Substitutions in a nanobody against a DUF3006 domain-containing protein

The target is a DUF3006 domain-containing protein from Oceanobacillus iheyensis.

Target sequence: MKGIIDRFEKDFAVILVEEQQKEYVLQKSNLPTGCTINSVVQIDERNGQLHVTLDYQQKKQLQDKATALRKALLNKKNPSKLKRKK

Starting nanobody, numbered sequentially rather than by an antibody scheme: QVQLQESGGGLVQAGGSLRLSCAASGRTSSIVLMGWFRKAPGKEREFVAAIFWPDDRTYYADSVKGRFAFSRDNAKNTVYLQMNSLKPEDTAVYYCVAAEYFGGGIKPASSYSYWGQGTQVTVSS

The two are predicted to dock like this:
Amino acid sequence: MKGIIDRFEKDFAVILVEEQQKEYVLQKSNLPTGCTINSVVQIDERNGQLHVTLDYQQKKQLQDKATALRKALLNKKNPSKLKRKK
Amino acid sequence: QVQLQESGGGLVQAGGSLRLSCAASGRTSSIVLMGWFRKAPGKEREFVAAIFWPDDRTYYADSVKGRFAFSRDNAKNTVYLQMNSLKPEDTAVYYCVAAEYFGGGIKPASSYSYWGQGTQVTVSS
């Protein structure tokens, strides 16, 4: 699945995944070298691990989708879905 | 890798209390979520509680809400599960678990990369 790095908070990175309409949180140190805010990443969730790789070719399309998702989340008085899920 | 070591299990009478501890060692800087599962004979593994590392939010199974309290000690990479008002149905092997990511909600057992050896909790009537 495809994601975009939305922000860094202290030692954590937040990745937006439009396909699932949610955020993923992981340690910055677990990101591949070269990840910055707005980097496009491929995410593969297997066997309790999250594999994150850079994807340069889809950056523009996913950045537009991430902008729309940020607006949708803010319009809902936007608690992170991470903060609200059991 | 991350190693998890539980302690604090034992035998207690119904209505009693126990405090479980789990110490994490190794590459603990990769952890985003820690928690507890339990396995009783004849039942599937059941989520008990979890703590979200970035802001210390806690999550509880409905069966333990109000009786169990999850906390952590950042200085020692240790988490605690205070279990009060114990019932015979709380009897199980309790496993400490850890994950390197959080995508929202209660996660299934297969989403946790690291598991402790388990500690037995037995609640007699």

All structures and effects on binding described here are computed predictions, not laboratory measurements.

1. Q: In the starting design, the binder's Ser30 (CDR1) grazes target Gln27 and Asn30. Its Tyr101 (CDR3) rests against target Tyr24, Glu45, Gln49 and Leu50, hydrogen-bonding to Glu45. How does S30T/Y101R fare? A: It scores below the starting design, which remains the reference, the best design so far. No reliable pose is predicted. Arginine could in principle pair with the glutamate, but it probably replaces the ring's flat packing surface poorly. The threonine may also contribute.

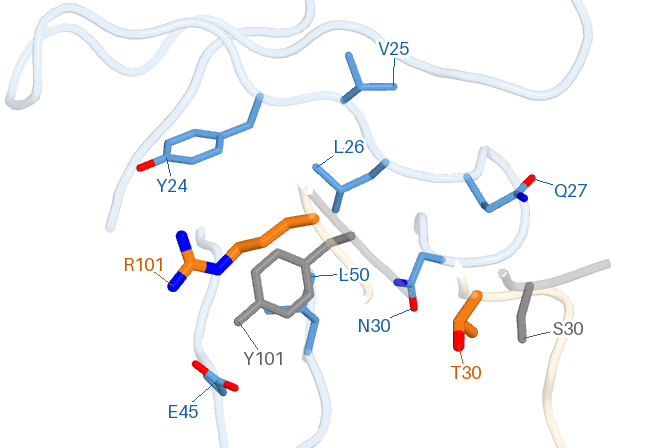
S30T/Y101R near target Tyr24, Gln27, Asn30 and Glu45, with old side chains gray, new ones orange and target residues blue. The close-ups each come from a single predicted structure, whose polar contacts are dashed; a bond that most other predictions lack is treated as absent in the text.

2. Q: The binder's Trp53 and Pro54, in CDR2, both lean on target Phe12. What follows from W53Y/P54I? A: The mutant is superior by the score and becomes the reference. Tyr53 keeps the Phe12 contact, Ile54 reaches target Glu9 as well as Phe12, and binder Phe102 now packs against target Val25. Broader nonpolar coverage of these strands may explain the gain, though neither substitution can be credited alone.

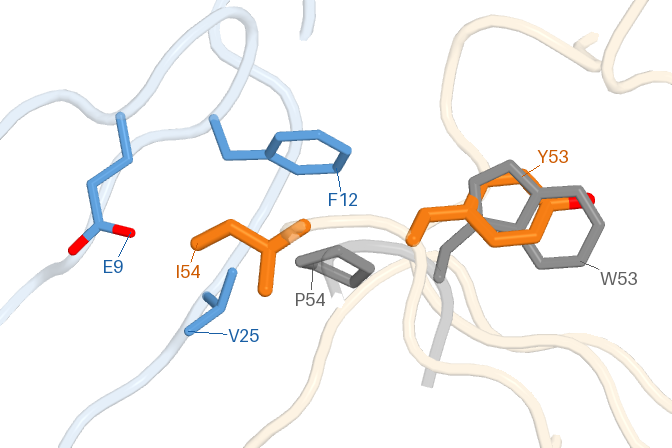
W53Y/P54I with target Glu9, Phe12 and Val25.

3. Q: In CDR3, binder Glu100 brushes target Val25, Leu26, Asn30 and Gln49, while the backbone of Gly103 hydrogen-bonds to target Lys22. Where does E100F/G103S land? A: It scores above the reference and takes its place. Phe100 makes only glancing contact, but Ser103 packs against target Tyr24 and bonds to the Glu23 backbone. Binder Ser30 gains a hydrogen bond to target Asn30, while binder Val32 and Ile54 reach target Gln27 and Val25, respectively. Serine may steady the loop, and removing a charge beside nonpolar residues may also help.

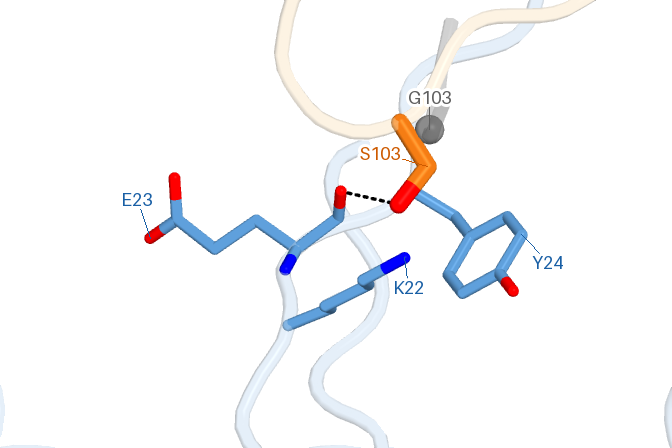
G103S with target Lys22, Glu23 and Tyr24.

4. Q: Binder Tyr53 touches target Phe12, and Ile54 touches Glu9, Phe12 and Val25. What does Y53M/I54F do? A: The score is essentially level, so the reference stays. Met53 holds the Phe12 contact and Phe54 extends to target Val14, while binder Phe102 and Ser103 each lose a contact. This patch seems to accept varied nonpolar shapes without rewarding extra bulk.

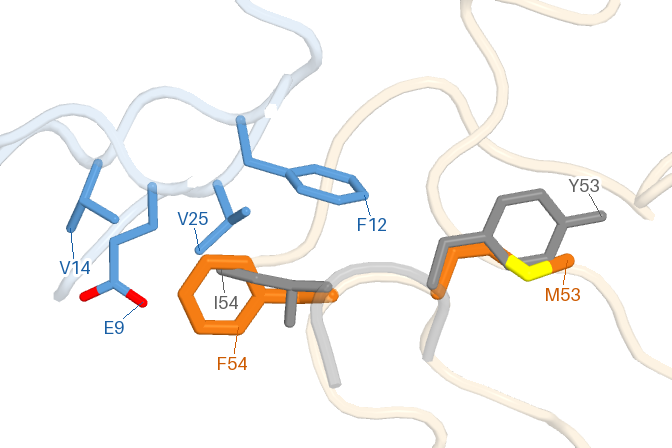
Y53M/I54F with target Glu9, Phe12, Val14 and Val25.

5. Q: Binder Arg27, in CDR1, skims target Asn30, and Ile54 covers target Glu9, Phe12 and Val25. How does R27L/I54K compare? A: It scores about even with the reference, which is kept. Leu27 finds no lasting contact. Lys54 retains the packing, probably through its hydrocarbon stem, and forms a salt bridge with Glu9. It also approaches target Arg7, whose like charge may cancel the benefit.

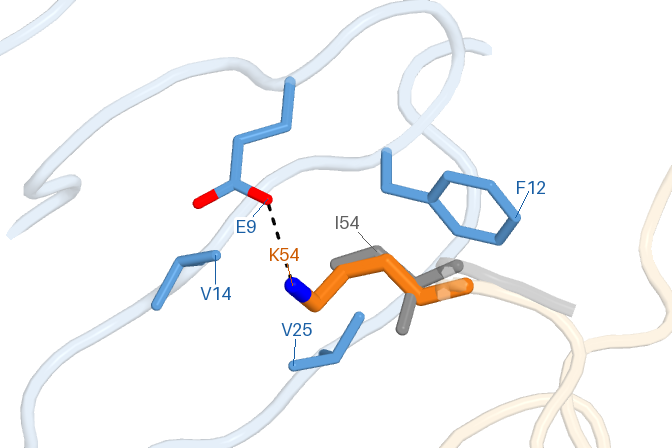
I54K with target Glu9, Phe12, Val14 and Val25.

6. Q: Binder Tyr53 lies on target Phe12, while Ser103 lies on target Tyr24 and bonds to the Glu23 backbone. What comes of Y53M/S103W? A: The mutant falls far below the reference and is dropped, with no dependable pose. Since Met53 is tolerated in mutant 4, tryptophan is the likelier cause. Its double ring may not fit where serine sits against the target strand.

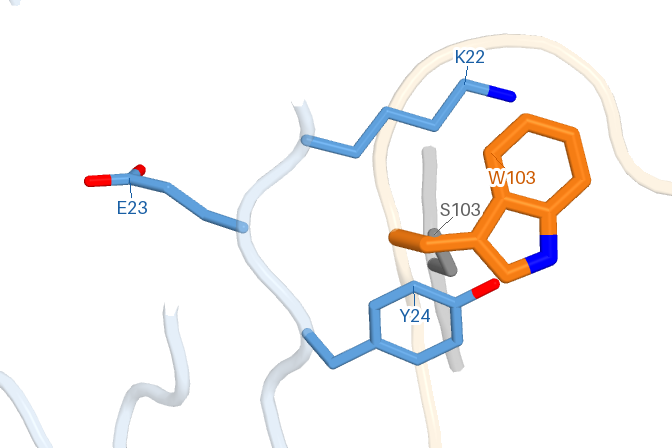
S103W with target Lys22, Glu23 and Tyr24.

7. Q: Binder Ile54 contacts target Glu9, Phe12 and Val25. Tyr101 nestles among target Tyr24, Glu45, Gly48, Gln49 and Leu50, with a hydrogen bond to Glu45. What happens with I54P/Y101F? A: The score hardly moves, and the reference stands. Pro54 touches only Phe12. Phe101 preserves the ring's packing without the hydrogen bond, suggesting that the ring matters more than the hydroxyl. The wider reach of Ile54 also looks dispensable in this pairing.

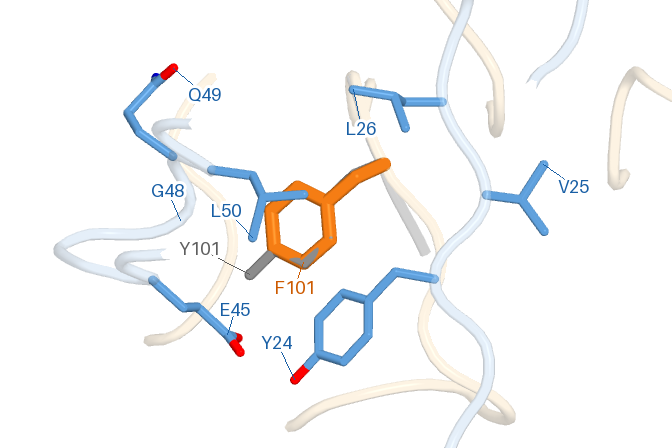
Y101F with target Tyr24, Glu45, Gly48, Gln49 and Leu50.

8. Q: Binder Val32, in CDR1, sits against target Phe12, Leu26 and Gln27, and Ser103 meets target Glu23 and Tyr24. How does V32F/S103G score? A: It is greatly inferior by the score and is discarded. The prediction settles on no trustworthy pose. Earlier designs dock with Gly103, so suspicion falls mainly on Phe32, which may overfill a space suited to valine.

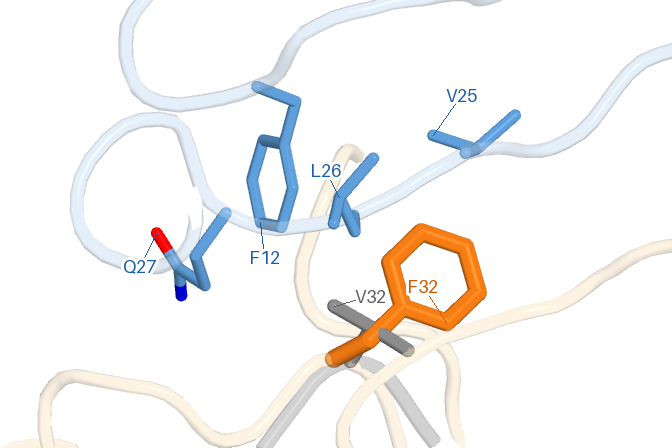
V32F with target Phe12, Val25, Leu26 and Gln27.

9. Q: Binder Ser29, in CDR1, lightly contacts the target's Gln27 and Ser29, and binder Ser103 adjoins target Glu23 and Tyr24. What is the effect of S29L/S103L? A: The mutant scores far below the reference and is set aside, lacking a reliable pose. As with tryptophan, a bulky nonpolar residue at 103 may crowd the strand, although Leu29 could share responsibility.

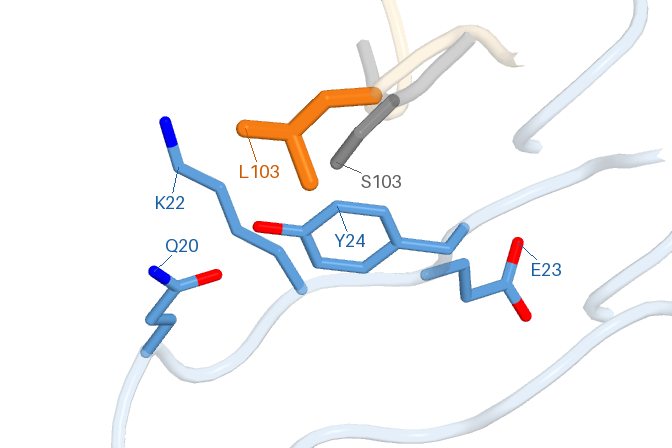
S103L with target Gln20, Lys22, Glu23 and Tyr24.

10. Q: Binder Arg27 grazes target Asn30, while Tyr101 fills the site between target Tyr24, Glu45 and Leu50. Where does R27N/Y101R stand? A: It is far inferior by the score and is not kept. No convincing pose emerges. Arg27 is replaced without cost in mutant 5, whereas Arg101 has now twice accompanied loss of the pose. That points to arginine being a poor substitute for the ring.

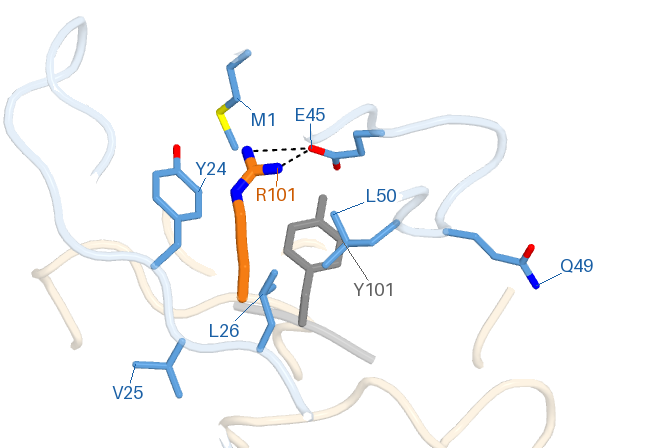
Y101R with target Tyr24, Glu45, Gln49 and Leu50.

11. Q: Binder Ile54 spans target Glu9, Phe12 and Val25, and Ser103 engages target Tyr24 and the Glu23 backbone. What does I54V/S103Q bring? A: It scores below the reference, which carries on. Val54 reaches only Phe12, and Gln103 packs against and hydrogen-bonds to Tyr24 in place of the Glu23 bond. Proline has the same limited reach at 54 in mutant 7 without penalty, so the longer side chain at 103 is the more plausible problem.

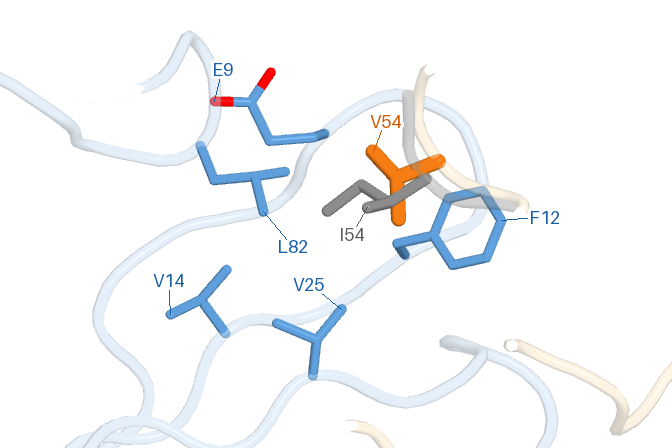
I54V with target Glu9, Phe12, Val14 and Val25.

12. Q: The backbone of binder Ile31 hydrogen-bonds to target Gln27. Binder Phe102 pairs backbone to backbone with target Val25 and also packs against it. How does I31F/F102L do? A: The mutant is inferior by the score and is passed over. Both backbone bonds survive, but Leu102 no longer packs against Val25. Binder Val32, Ile54 and Ser103 each lose a contact, while Arg27 and Phe100 reach target Gln49. Side-chain shape seems to matter even where the backbone does the bonding, though either substitution could be responsible.

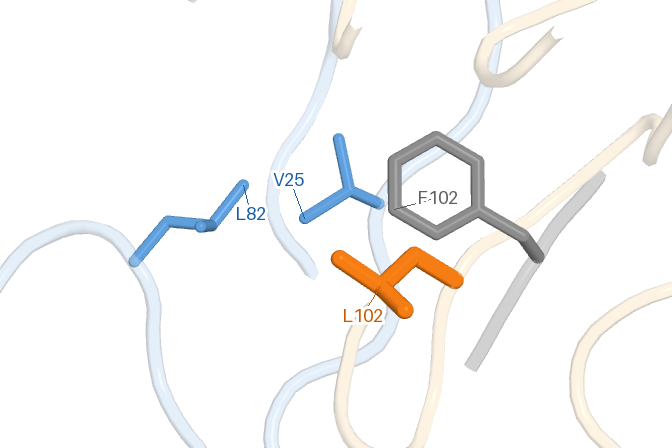
F102L with target Val25 and Leu82.

13. Q: Binder Arg27 skims target Asn30, and Ser111, in CDR3, skims target Gly48. What results from R27Q/S111H? A: It roughly ties with the reference and does not replace it. The binder's new Gln27 has no persistent contact, and His111 remains at the fringe of Gly48. Both positions appear too peripheral for these substitutions to matter much.

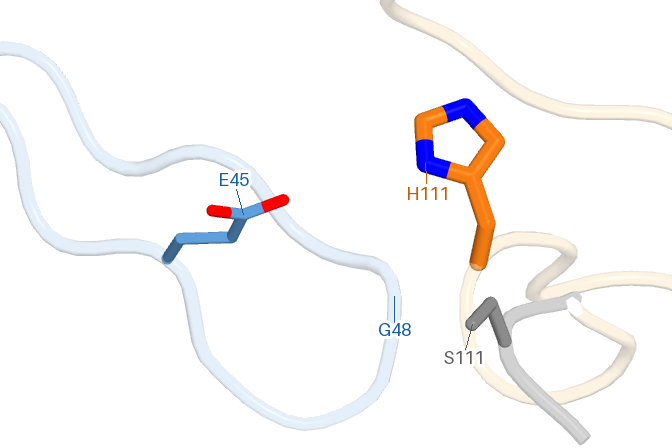
S111H with target Glu45 and Gly48.

14. Q: Binder Ser30 hydrogen-bonds to target Asn30, and Val32 packs against target Phe12, Leu26 and Gln27. What is the outcome of S30H/V32L? A: The score lands far below that of the reference, which is retained. His30 keeps the bond and adds packing against Asn30. Leu32 trades target Gln27 for Val25, and binder Ile54 loses target Glu9. These modest shifts do not explain so large a fall, although, together with mutant 8, they hint that position 32 has little spare room.

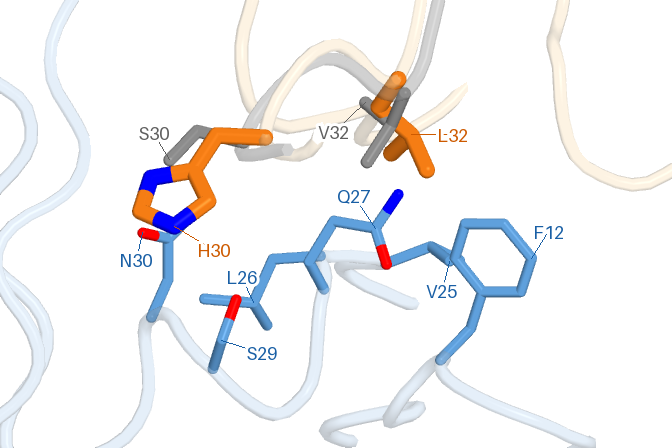
S30H/V32L with target Phe12, Val25, Leu26, Gln27 and Asn30.

15. Q: Binder Phe102 holds target Val25 through both backbone and packing, next to Ser103 on target Glu23 and Tyr24. How does F102V/S103Q compare? A: It is much inferior by the score and goes no further. Val102 keeps both Val25 interactions, and Gln103 again bonds to Tyr24. Farther along CDR3, binder Ser113 and Tyr114 lose hydrogen bonds to target Asn47 and Gln49, respectively. The pair may shift the whole loop, and the steeper fall than in mutant 11 suggests that valine adds to the cost.

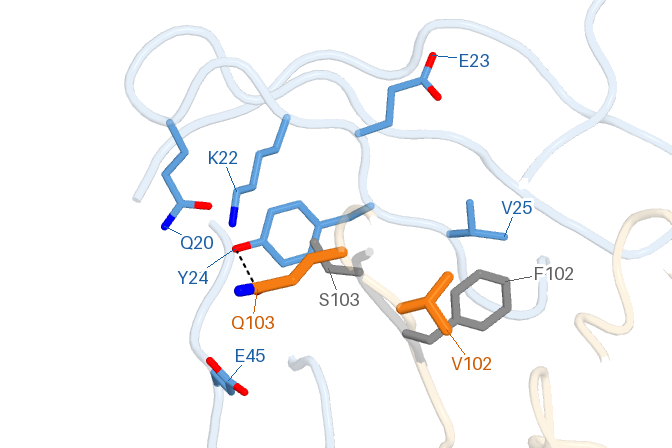
F102V/S103Q with target Glu23, Tyr24 and Val25.

16. Q: Neither binder Phe52, in CDR2, nor Tyr112, in CDR3, keeps a steady contact with the target in the reference. What does F52K/Y112F do? A: It scores above the reference and is carried forward in its place. Neither new residue makes steady contact either. Binder Ser113 gains packing against target Gly48 but loses its bond to the Asn47 backbone, and binder Lys107 is no longer close to target Lys22. Reduced charge repulsion or a subtly reshaped loop may help, but the contacts give no firm explanation.

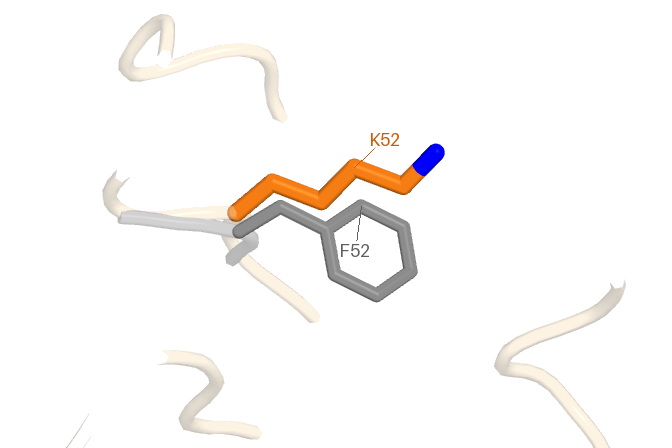
F52K, with no target residue near enough to be drawn.

17. Q: Binder Tyr101 contacts target Tyr24, Glu45, Gly48, Gln49 and Leu50, and Ser103 now only packs against Tyr24. How does Y101L/S103T fare? A: The mutant scores far below the new reference and is not adopted. Leu101 touches only target Tyr24 and Leu26, and binder Ser113 and Tyr114 lose their former contacts with target Gly48 and Gln49. Thr103 packs against target Lys22 and Tyr24 and bonds to the Glu23 backbone. Leucine probably cannot span the site as a ring does, though threonine's branching may also cost something.

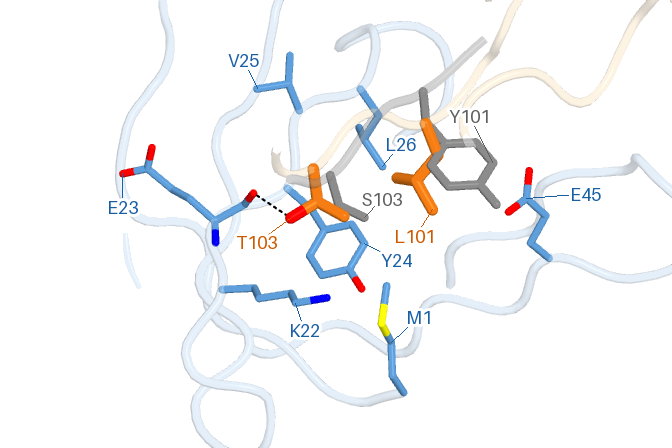
Y101L/S103T with target Lys22, Glu23, Tyr24, Leu26 and Glu45.

18. Q: Binder Ser30 bonds to target Asn30, and Tyr101 lies among target Tyr24, Glu45 and Leu50, bonding to Glu45. What follows from S30E/Y101G? A: It is far inferior by the score, so the reference holds. No credible pose is found. Glycine removes the ring and loosens the loop, which likely costs the binder its main anchor. Any separate effect of Glu30 is unknown.

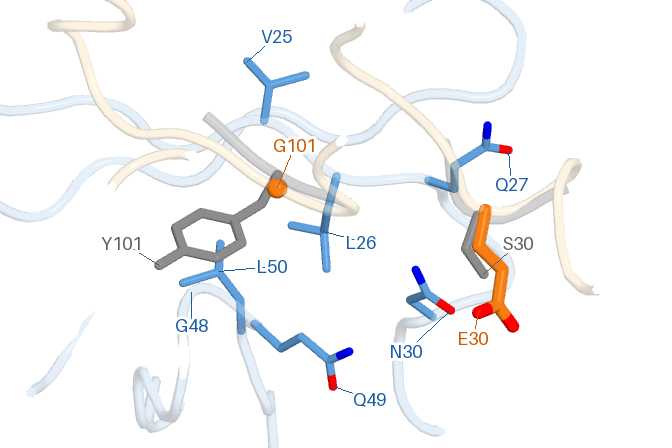
S30E/Y101G with target Gln27, Asn30, Gly48, Gln49 and Leu50.

The best design overall is mutant 16, which carries F52K/W53Y/P54I/E100F/G103S/Y112F. It scores far above the start, and its interface is predicted with moderate confidence.

Final sequence: QVQLQESGGGLVQAGGSLRLSCAASGRTSSIVLMGWFRKAPGKEREFVAAIKYIDDRTYYADSVKGRFAFSRDNAKNTVYLQMNSLKPEDTAVYYCVAAFYFSGGIKPASSFSYWGQGTQVTVSS

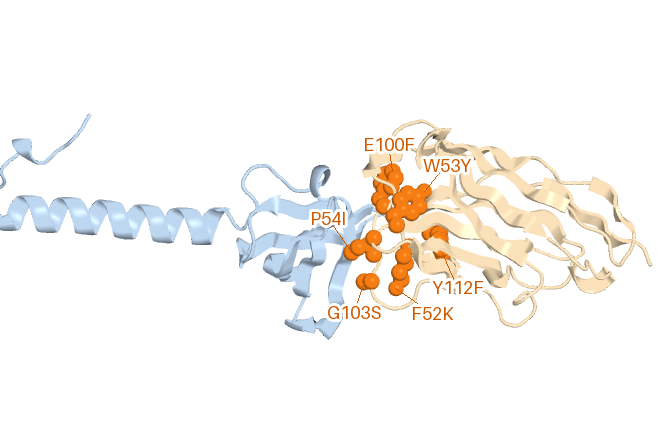
The final complex, with the target pale blue, the binder pale orange and side chains that differ from the start as orange spheres.

Because the substitutions come in pairs, preferences at single positions are inferences. The predictions favor an aromatic ring, tyrosine or phenylalanine, at binder position 101, set among target Tyr24, Glu45, Gln49 and Leu50. Beside it they favor Phe102, paired by its backbone with target Val25, and a small residue such as serine at 103 against target Tyr24. Binder Ser113 and Tyr114 extend this grip to target Gly48 and Gln49.

Around target Phe12, the predictions favor a compact valine at binder position 32 and side chains with nonpolar surface at 53 and 54, where shape is less critical. Binder Ser30 and the Ile31 backbone supply hydrogen bonds to target Asn30 and Gln27. The substitutions to avoid, as modelled, are those that remove the ring at 101 or 102 or enlarge the residue at 32 or 103.